The target was an Rrf2 family transcriptional regulator from the Nitrospinae/Tectomicrobia group.

Target sequence: MFTLSKRTDYGLMALAHLADQGEGEATNAKAIAAAYCIPAELLAKTMQTLARSGIVESRNGPKGGYVLSRRPESITVAEVIRAIEGPIAMAICQAGETSDCDQYQHCPIVRPMERIQRKVTGLLEGMTLLDMIGTSVGEPR

Starting minibinder sequence: SPSLRTRRRRRFHVKIFGAVIDAVEDLKRQAQHTLRHEHDGDKREEARIRIILIDIMIAVLTAVIIAVLND

Predicted starting complex, target first:
């Protein structure tokens, strides 16, 4: 069933924090981890993953850290989840091994589950980081 | 601060899972329409299974949202 891992929760918190920062202001992973009481090693790995996927950019120097690579309205929740969790998969046959099972086309759950998965994936591809942070007047209304 | 982390986590879970519930309820309405109008036994059975899976999914997601709000 669809759920969000701890890594995804922490990643979304870090991205929301960066989205709340001023234009061009970098924040290092240690500072974000301290601000949100997140395990520093786990967040550092998550930020490296997000950088490899092109969602954040690493900056060097004394004002270094991470910044968003794009505006929050152009970063989708789906791409963040894919970067952290990998391909969104709900069916057991989606491991890329269709040659193992001649019976997968006869499974009564596969087609209904694929229909649900397409709907959920399409929804998440339409949700942006901006949608997640809401309108800022200090604290969320 | 634990308070800021808790509020941001609540907002994310409610936003994402609420939207997912709404989307799958739309699929459930489509499946119910199929059961009222479709005569093909295989298509009717697929629609029934979809309703069952959606009902389970909504129950689980609702329980997660309630747990987050009560945390």
């Amino acid at each position: 069933m669809f759920t969000l891992s701890k890594r995804t929760d922490y990643g979304l918190m870090a991205l929301a924090h960066l989205a709340d920062q001023g234009e061009g202001e970098a924040t290092n992973a240690k500072a974000i981890a301290a601000a949100y009481c997140i395990p520093a090693e786990l967040l550092a790995k998550t930020m490296q993953t997000l950088a490899r996927s092109g969602i954040v950019e690493s900056r060097n120097g004394p004002k270094g850290g991470y910044v968003l690579s794009r505006r929050p309205e152009s970063i989708t929740v789906a791409e963040v989840i894919r970067a952290i969790e990998g391909p969104i998969a709900m069916a057991i046959c989606q491991a890329g091994e269709t040659s193992d099972c001649d019976q997968y086309q006869h499974c009564p759950i596969v087609r209904p589950m694929e229909r649900i998965q397409r709907k959920v994936t399409g929804l998440l591809e339409g949700m942006t980081l901006l949608d997640m942070i809401g309108t800022s007047v200090g604290e969320p209304r | 601060s634990p308070s800021l982390r808790t509020r941001r986590r609540r907002r994310f879970h409610v936003k994402i899972f609420g939207a997912v519930i709404d989307a799958v309820e739309d699929l459930k309405r489509q499946a119910q329409h199929t059961l009222r109008h479709e005569h093909d036994g295989d298509k009717r059975e697929e629609a029934r299974i979809r309703i069952i899976l959606i009902d389970i999914m909504i129950a689980v997601l609702t329980a997660v949202i309630i747990a987050v709000l009560n945390d």

All structures and binding outcomes described here were predicted by computer, and none was measured in an assay.

## Variant 1: positions 12, 16 and 61

Compared with the starting design, the binder carrying p.Phe12Arg, p.Ile16Glu and p.Leu61Tyr showed a large loss of predicted affinity. Binder Phe12 had rested against target Leu12, Met13 and Met132, binder Ile16 against target Met132, and binder Leu61 had grazed target Phe2. The variant could not be placed reliably, so its contacts were unknown. Bringing two charges onto a nonpolar patch was a plausible cause.

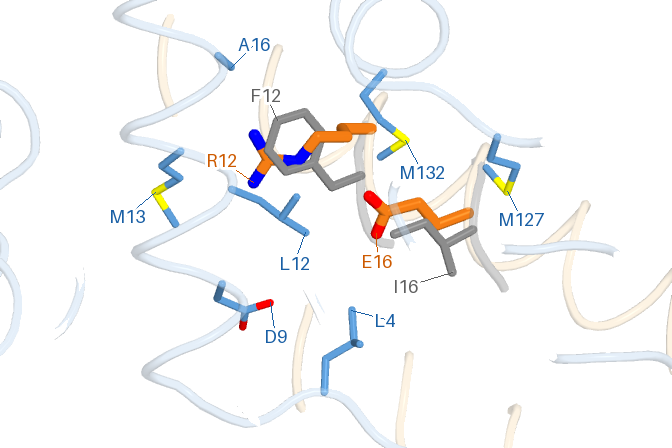
The p.Ile16Glu and p.Phe12Arg substitutions, overlaid on the earlier design's pose, with old side chains gray, new ones orange and target residues, including Leu12, Met13 and Met132, blue. Each close-up shows one of several predicted models, with close polar atoms joined by dashes; only those that persist from model to model count as bonds in the text.

## Variant 2: positions 15, 16 and 53

According to the structural model, p.Lys15Leu, p.Ile16Ala and p.Leu53Phe greatly decreased binding. Binder Lys15 had lain against target Asp131 and Met132, binder Ile16 against target Met132, and binder Leu53 against target Met113 and Ile116. Again no dependable complex emerged. Alanine may have left a gap, or phenylalanine may have fitted poorly. The starting sequence remained the working design.

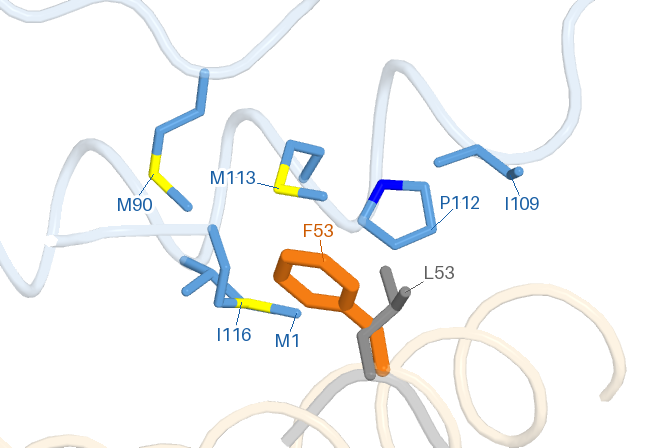
The p.Leu53Phe substitution, overlaid on the earlier design's pose, with target Ile109, Met113 and Ile116.

## Variant 3: positions 5, 12 and 57

With p.Arg5Tyr, p.Phe12Met and p.Met57His, modelled engagement with the target faded. Binder Tyr5 retained target Tyr36 but lost the arginine's contact with target Met13 and its hydrogen bond to the target Cys37 backbone. Binder Met12 kept the phenylalanine's partners, while binder His57 reached target Met90 and Met113 as well as Met1. A polar histidine may have suited these methionines poorly, although its effect was not isolated.

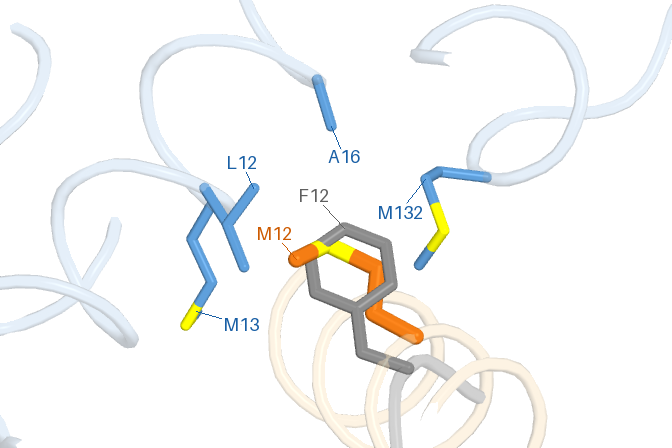
The p.Phe12Met substitution beside target Leu12, Met13, Ala16 and Met132.

## Variant 4: position 50

For p.Arg50Leu, the computation gave tighter binding. Binder Arg50 had pressed against target Arg115 and Ile116, holding two positive charges close together. Leucine kept both neighbours and added target Pro112, and binder Met57 gained contact with target Ile116. The benefit probably came from replacing charge repulsion with nonpolar packing. This variant became the working design.

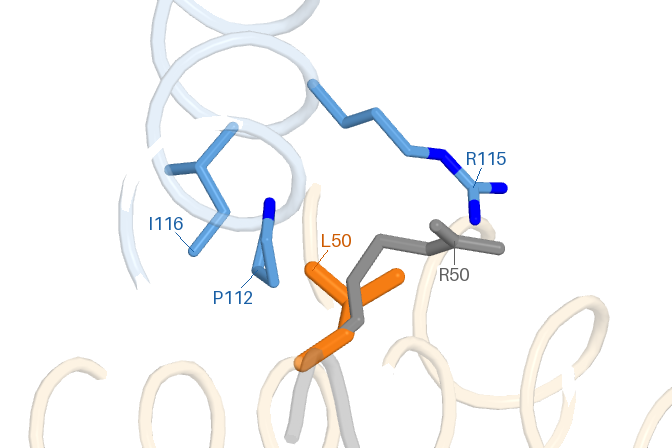
The p.Arg50Leu substitution with target Pro112, Arg115 and Ile116.

## Variant 5: positions 34 and 60

Introducing p.Thr34Glu and p.Val60Asp raised the predicted affinity. Binder Thr34 had had no stable partner, whereas glutamate formed a salt bridge with target Arg115. Binder Val60 had leaned on target Phe2, while aspartate only brushed target Met1. The new charge pair was the likelier source of the gain, but neither substitution was tested alone. Both were carried forward.

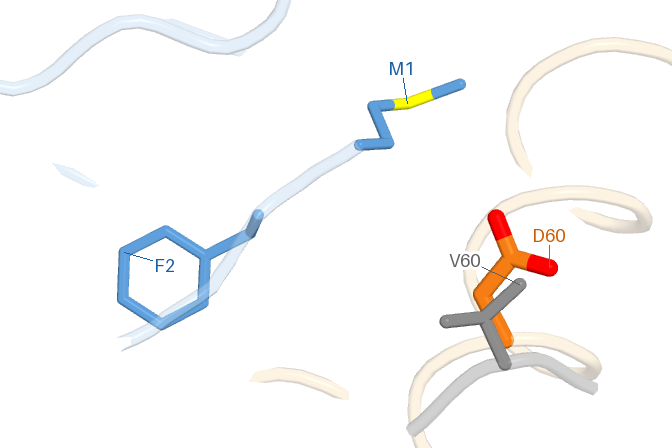
The p.Val60Asp substitution near target Met1 and Phe2.

## Variant 6: position 5

After p.Arg5Tyr, the computed affinity was about the same. Binder Tyr5 preserved the arginine's contacts with target Met13 and Tyr36, gave up the hydrogen bond to the target Cys37 backbone and reached target Tyr10. Aromatic packing may have offset the lost bond. The working design kept its arginine.

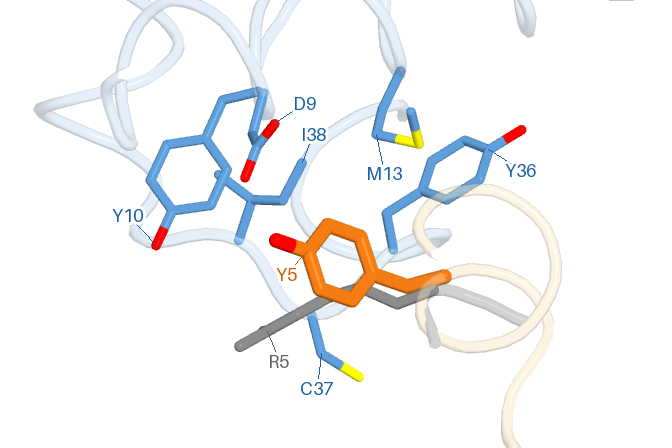
The p.Arg5Tyr substitution among target Tyr10, Met13, Tyr36 and Cys37.

## Variant 7: positions 5 and 19

Compared with the working design, the binder carrying p.Arg5Tyr and p.Ala19Gly showed essentially no change in predicted affinity. Binder Tyr5 again met target Met13 and Tyr36 without the backbone hydrogen bond. Binder Ala19 had sat against target Leu123 and Met127, whereas glycine scarcely reached Leu123. New contacts elsewhere, such as binder Val20 with target Phe2, may have compensated. Neither substitution was kept.

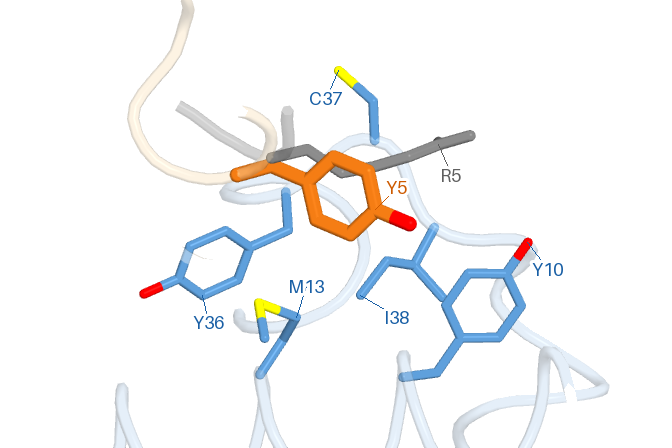
The p.Arg5Tyr substitution with target Met13, Tyr36 and Cys37.

## Variant 8: position 19

In the structural model, p.Ala19Gly alone left binding roughly unaffected. Removing the binder's methyl group again cost the contact with target Met127 and most of that with target Leu123. This packing therefore seemed to contribute little, and even glycine, which tends to destabilize helices, was tolerated. Alanine stayed in the working design.

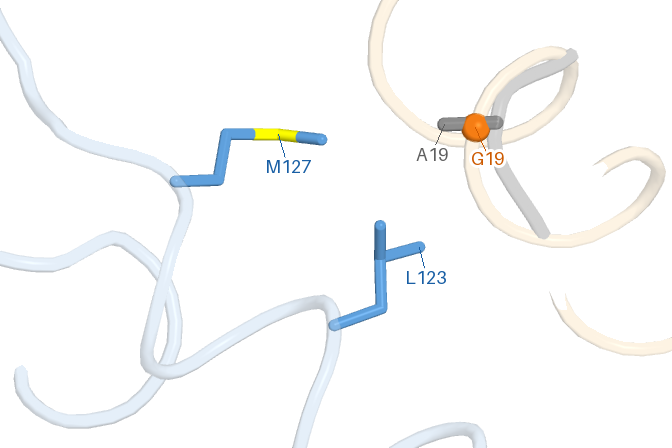
The p.Ala19Gly substitution opposite target Leu123 and Met127.

## Variant 9: positions 5, 8 and 64

With p.Arg5Tyr, p.Arg8Thr and p.Val64Gln, predicted engagement with the target intensified. Binder Tyr5 lay against target Tyr10 and Met13, leaving target Tyr36 and Cys37. Binder Thr8 exchanged the arginine's salt bridge to target Asp20 for packing against target Met13 and Tyr36. Binder Val64 had made no lasting contact, but glutamine hydrogen-bonded to target Thr3 and the target Phe2 backbone.

Since p.Arg5Tyr alone had been neutral, the gain probably involved the glutamine's bonds, the rearrangement around the threonine, or both. All three substitutions entered the working design.

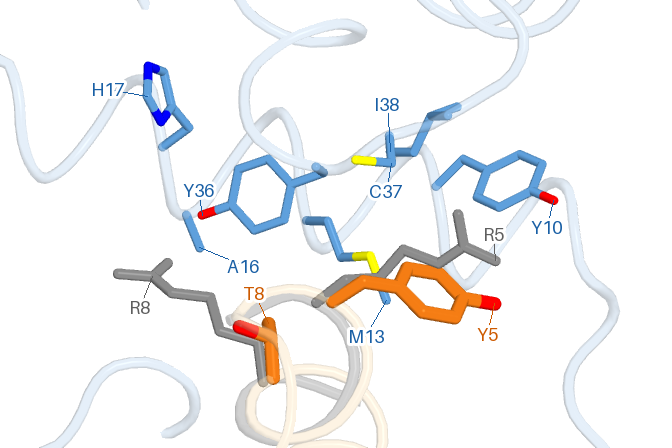
The p.Arg5Tyr and p.Arg8Thr substitutions with target Tyr10, Met13 and Tyr36.

## Variant 10: position 4

For p.Leu4Val, the computed binding was essentially unaltered. Both binder side chains rested on target Tyr36, suggesting that a shorter nonpolar group sufficed there. The working design retained leucine.

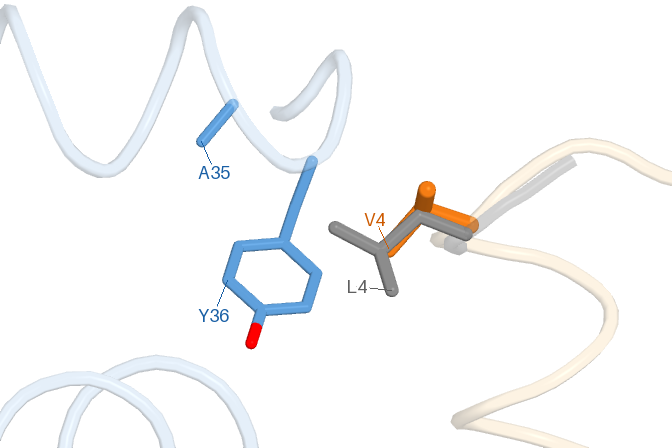
The p.Leu4Val substitution beside target Ala35 and Tyr36.

## Variant 11: positions 13, 36 and 67

Introducing p.His13Arg, p.Arg36Lys and p.Ala67Gln kept the predicted affinity about level. Binder His13 had touched target Leu4 and hydrogen-bonded to target Asp9. Arginine stayed against that leucine, bonded to its backbone and formed a salt bridge with the aspartate. Binder positions 36 and 67 had no stable target contact before or after. One suitable polar partner had apparently replaced another, and the variant was not adopted.

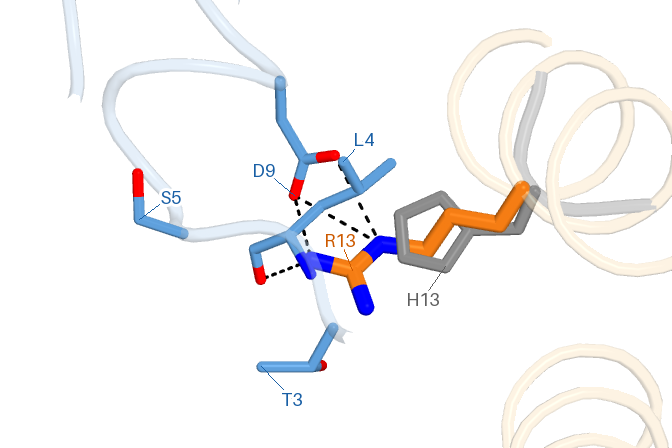
The p.His13Arg substitution with target Leu4 and Asp9.

## Variant 12: positions 19 and 64

After p.Ala19Val and p.Gln64Leu, the modelled affinity was lower. Binder Val19 kept target Leu123 but lost target Met127. Binder Leu64 only skimmed target Phe2 and Thr3, and its side chain could not supply the glutamine's hydrogen bonds. Binder Phe17 and Val20 also lost contacts with that target segment. This supported a role for the glutamine, although a cost from the bulkier valine could not be excluded.

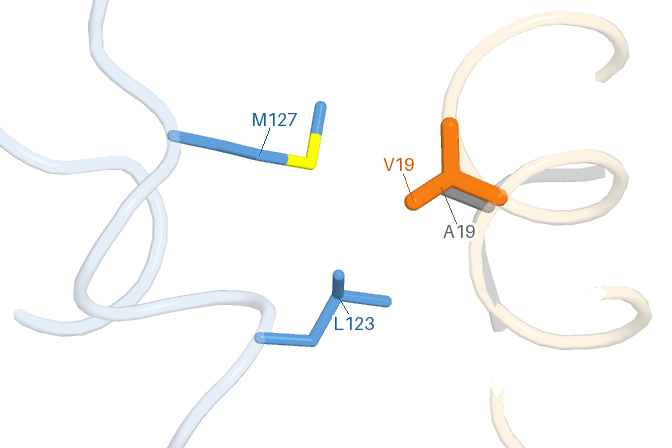
The p.Ala19Val substitution near target Leu123 and Met127.

## Variant 13: positions 11, 12 and 23

Relative to the working design, the binder carrying p.Arg11Ala, p.Phe12Asn and p.Ala23Arg showed about the same predicted affinity. Binder Ala11 lost the arginine's hydrogen bond to the target Ile133 backbone. Binder Asn12 kept target Met132 but lost target Leu12, Met13 and Ala16. Binder Arg23 lay against target Lys119 and Leu123, as alanine had, while binder Asp26 lost its salt bridge to that lysine. The contacts did not explain why these losses were tolerated. The working design was unchanged.

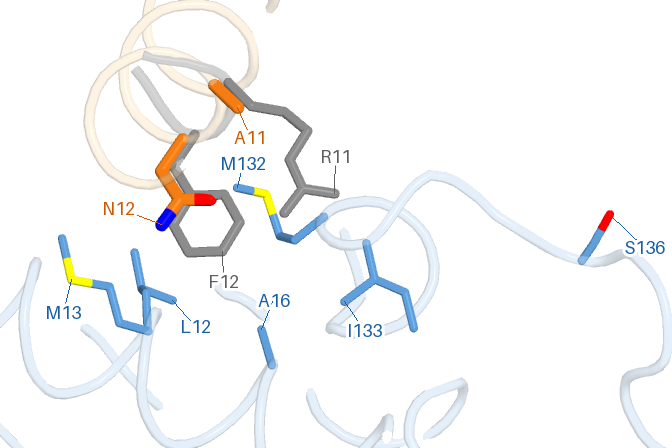
The p.Phe12Asn and p.Arg11Ala substitutions with target Leu12, Met13, Met132 and Ile133.

## Variant 14: positions 17 and 20

According to the model, p.Phe17Leu and p.Val20Ile left binding largely unaffected. Binder Phe17 had spanned target Phe2, Thr3 and Leu4, of which leucine reached only Phe2. Binder Ile20 kept the valine's contacts with target Phe2, Val120 and Leu123. Preserving nonpolar character may have been enough at these sites. Neither substitution was carried forward.

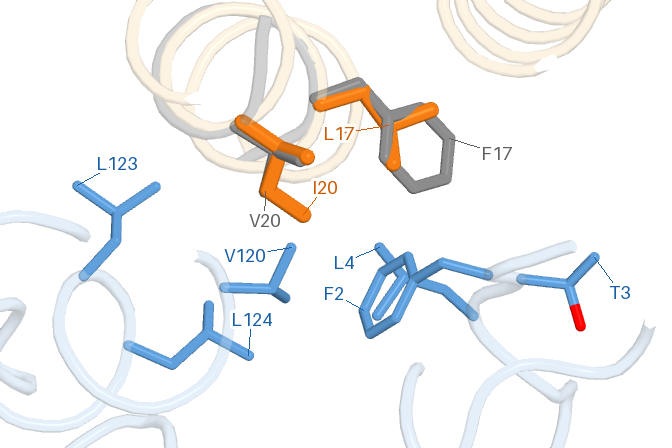
The p.Val20Ile and p.Phe17Leu substitutions with target Phe2, Leu4, Val120 and Leu123.

## Variant 15: position 9

The p.Arg9Tyr variant's engagement with the target was predicted to fade. Binder Arg9 had formed a salt bridge with target Asp9 and lain along target Met13. Tyrosine still touched the aspartate but lost both the charge pairing and the methionine contact. This single substitution suggested that a long, flexible, positive side chain suited the site better than a neutral ring.

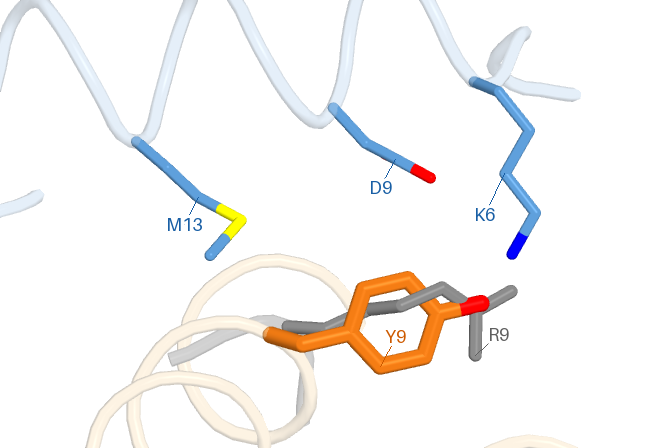
The p.Arg9Tyr substitution among target Lys6, Asp9 and Met13.

## Variant 16: positions 9, 13 and 53

For p.Arg9Lys, p.His13Arg and p.Leu53Trp, the computation gave roughly unaltered binding. Binder Lys9 kept contact with target Asp9 and Met13 but lacked the salt bridge. Binder Arg13 formed one with that aspartate in place of the histidine's hydrogen bond, perhaps compensating. Binder Trp53 retained target Met113 and exchanged target Ile116 for Met1, so a larger residue could be accommodated there. The variant was not adopted.

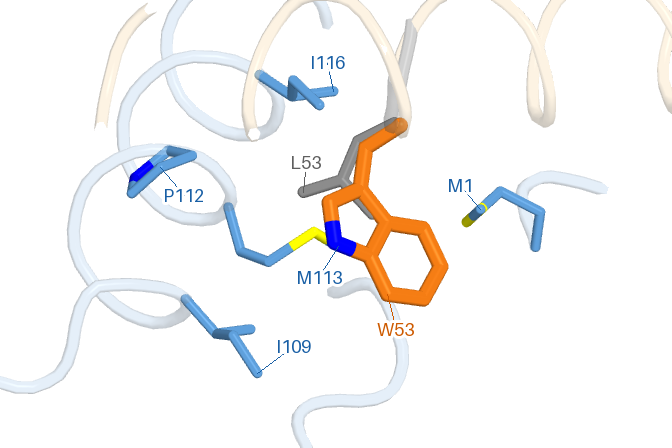
The p.Leu53Trp substitution with target Met1, Met113 and Ile116.

## Variant 17: positions 13, 16 and 53

Introducing p.His13Lys, p.Ile16Arg and p.Leu53Phe sharply lowered the predicted affinity. Binder Lys13 lost the histidine's hold on target Leu4 and Asp9. Binder Ile16 had touched target Phe2 and Met132, whereas arginine lay among target Leu4, Leu12 and Met132 and paired with target Asp9. Binder Phe53 kept target Met113 and traded target Ile116 for Ile109. Placing a charge among nonpolar residues may have cost more than the salt bridge returned, though the other substitutions could have contributed.

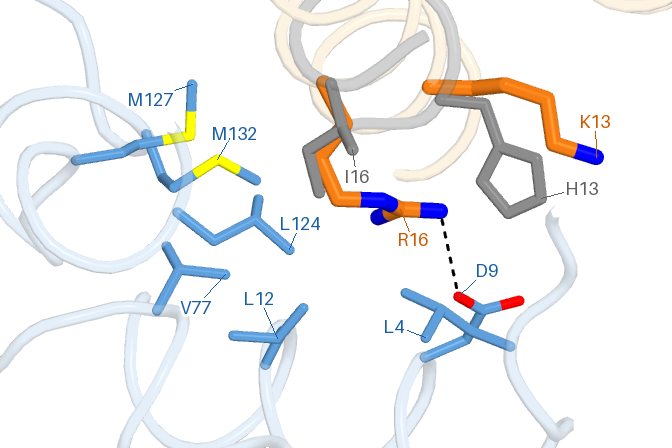
The p.Ile16Arg and p.His13Lys substitutions with target Leu4, Asp9, Leu12 and Met132.

## The final design

Variant 9 remained the best overall, with far stronger predicted binding than the start. It carried p.Arg5Tyr, p.Arg8Thr, p.Thr34Glu, p.Arg50Leu, p.Val60Asp and p.Val64Gln.

Final sequence: SPSLYTRTRRRFHVKIFGAVIDAVEDLKRQAQHELRHEHDGDKREEARILIILIDIMIADLTAQIIAVLND

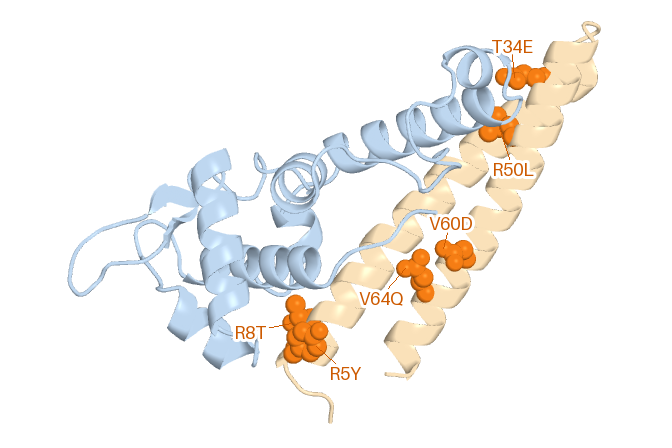
The final complex, with the target pale blue, the binder pale orange and side chains that differ from the start as orange spheres.

## What the predictions favored

The predictions favored a nonpolar face across both binder helices. Binder Ile16, Phe17 and Val20 together covered target Phe2, Leu4, Val120, Leu123 and Met132, while binder Leu27, Leu50, Leu53, Ile54 and Met57 gathered around target Ile116. Leucine in place of arginine at binder position 50 was the only gain traced to a single substitution.

Around this face, they favored complementary polar groups on the binder: a positive residue at 9 and histidine or arginine at 13 for target Asp9, glutamate at 34 for target Arg115, and glutamine at 64 for target Phe2 and Thr3. Except at position 9, this evidence came from combined substitutions. Binder positions 4, 5 and 19 tolerated the single changes tried, and position 12 accepted asparagine in one combination despite the phenylalanine's broad packing.

The choices to avoid were a positive charge at binder position 50, tyrosine at 9 and probably a nonpolar residue at 64. Charged or very small residues at binder position 16 also looked risky: that site was never changed alone, but every large predicted loss included the replacement of its isoleucine.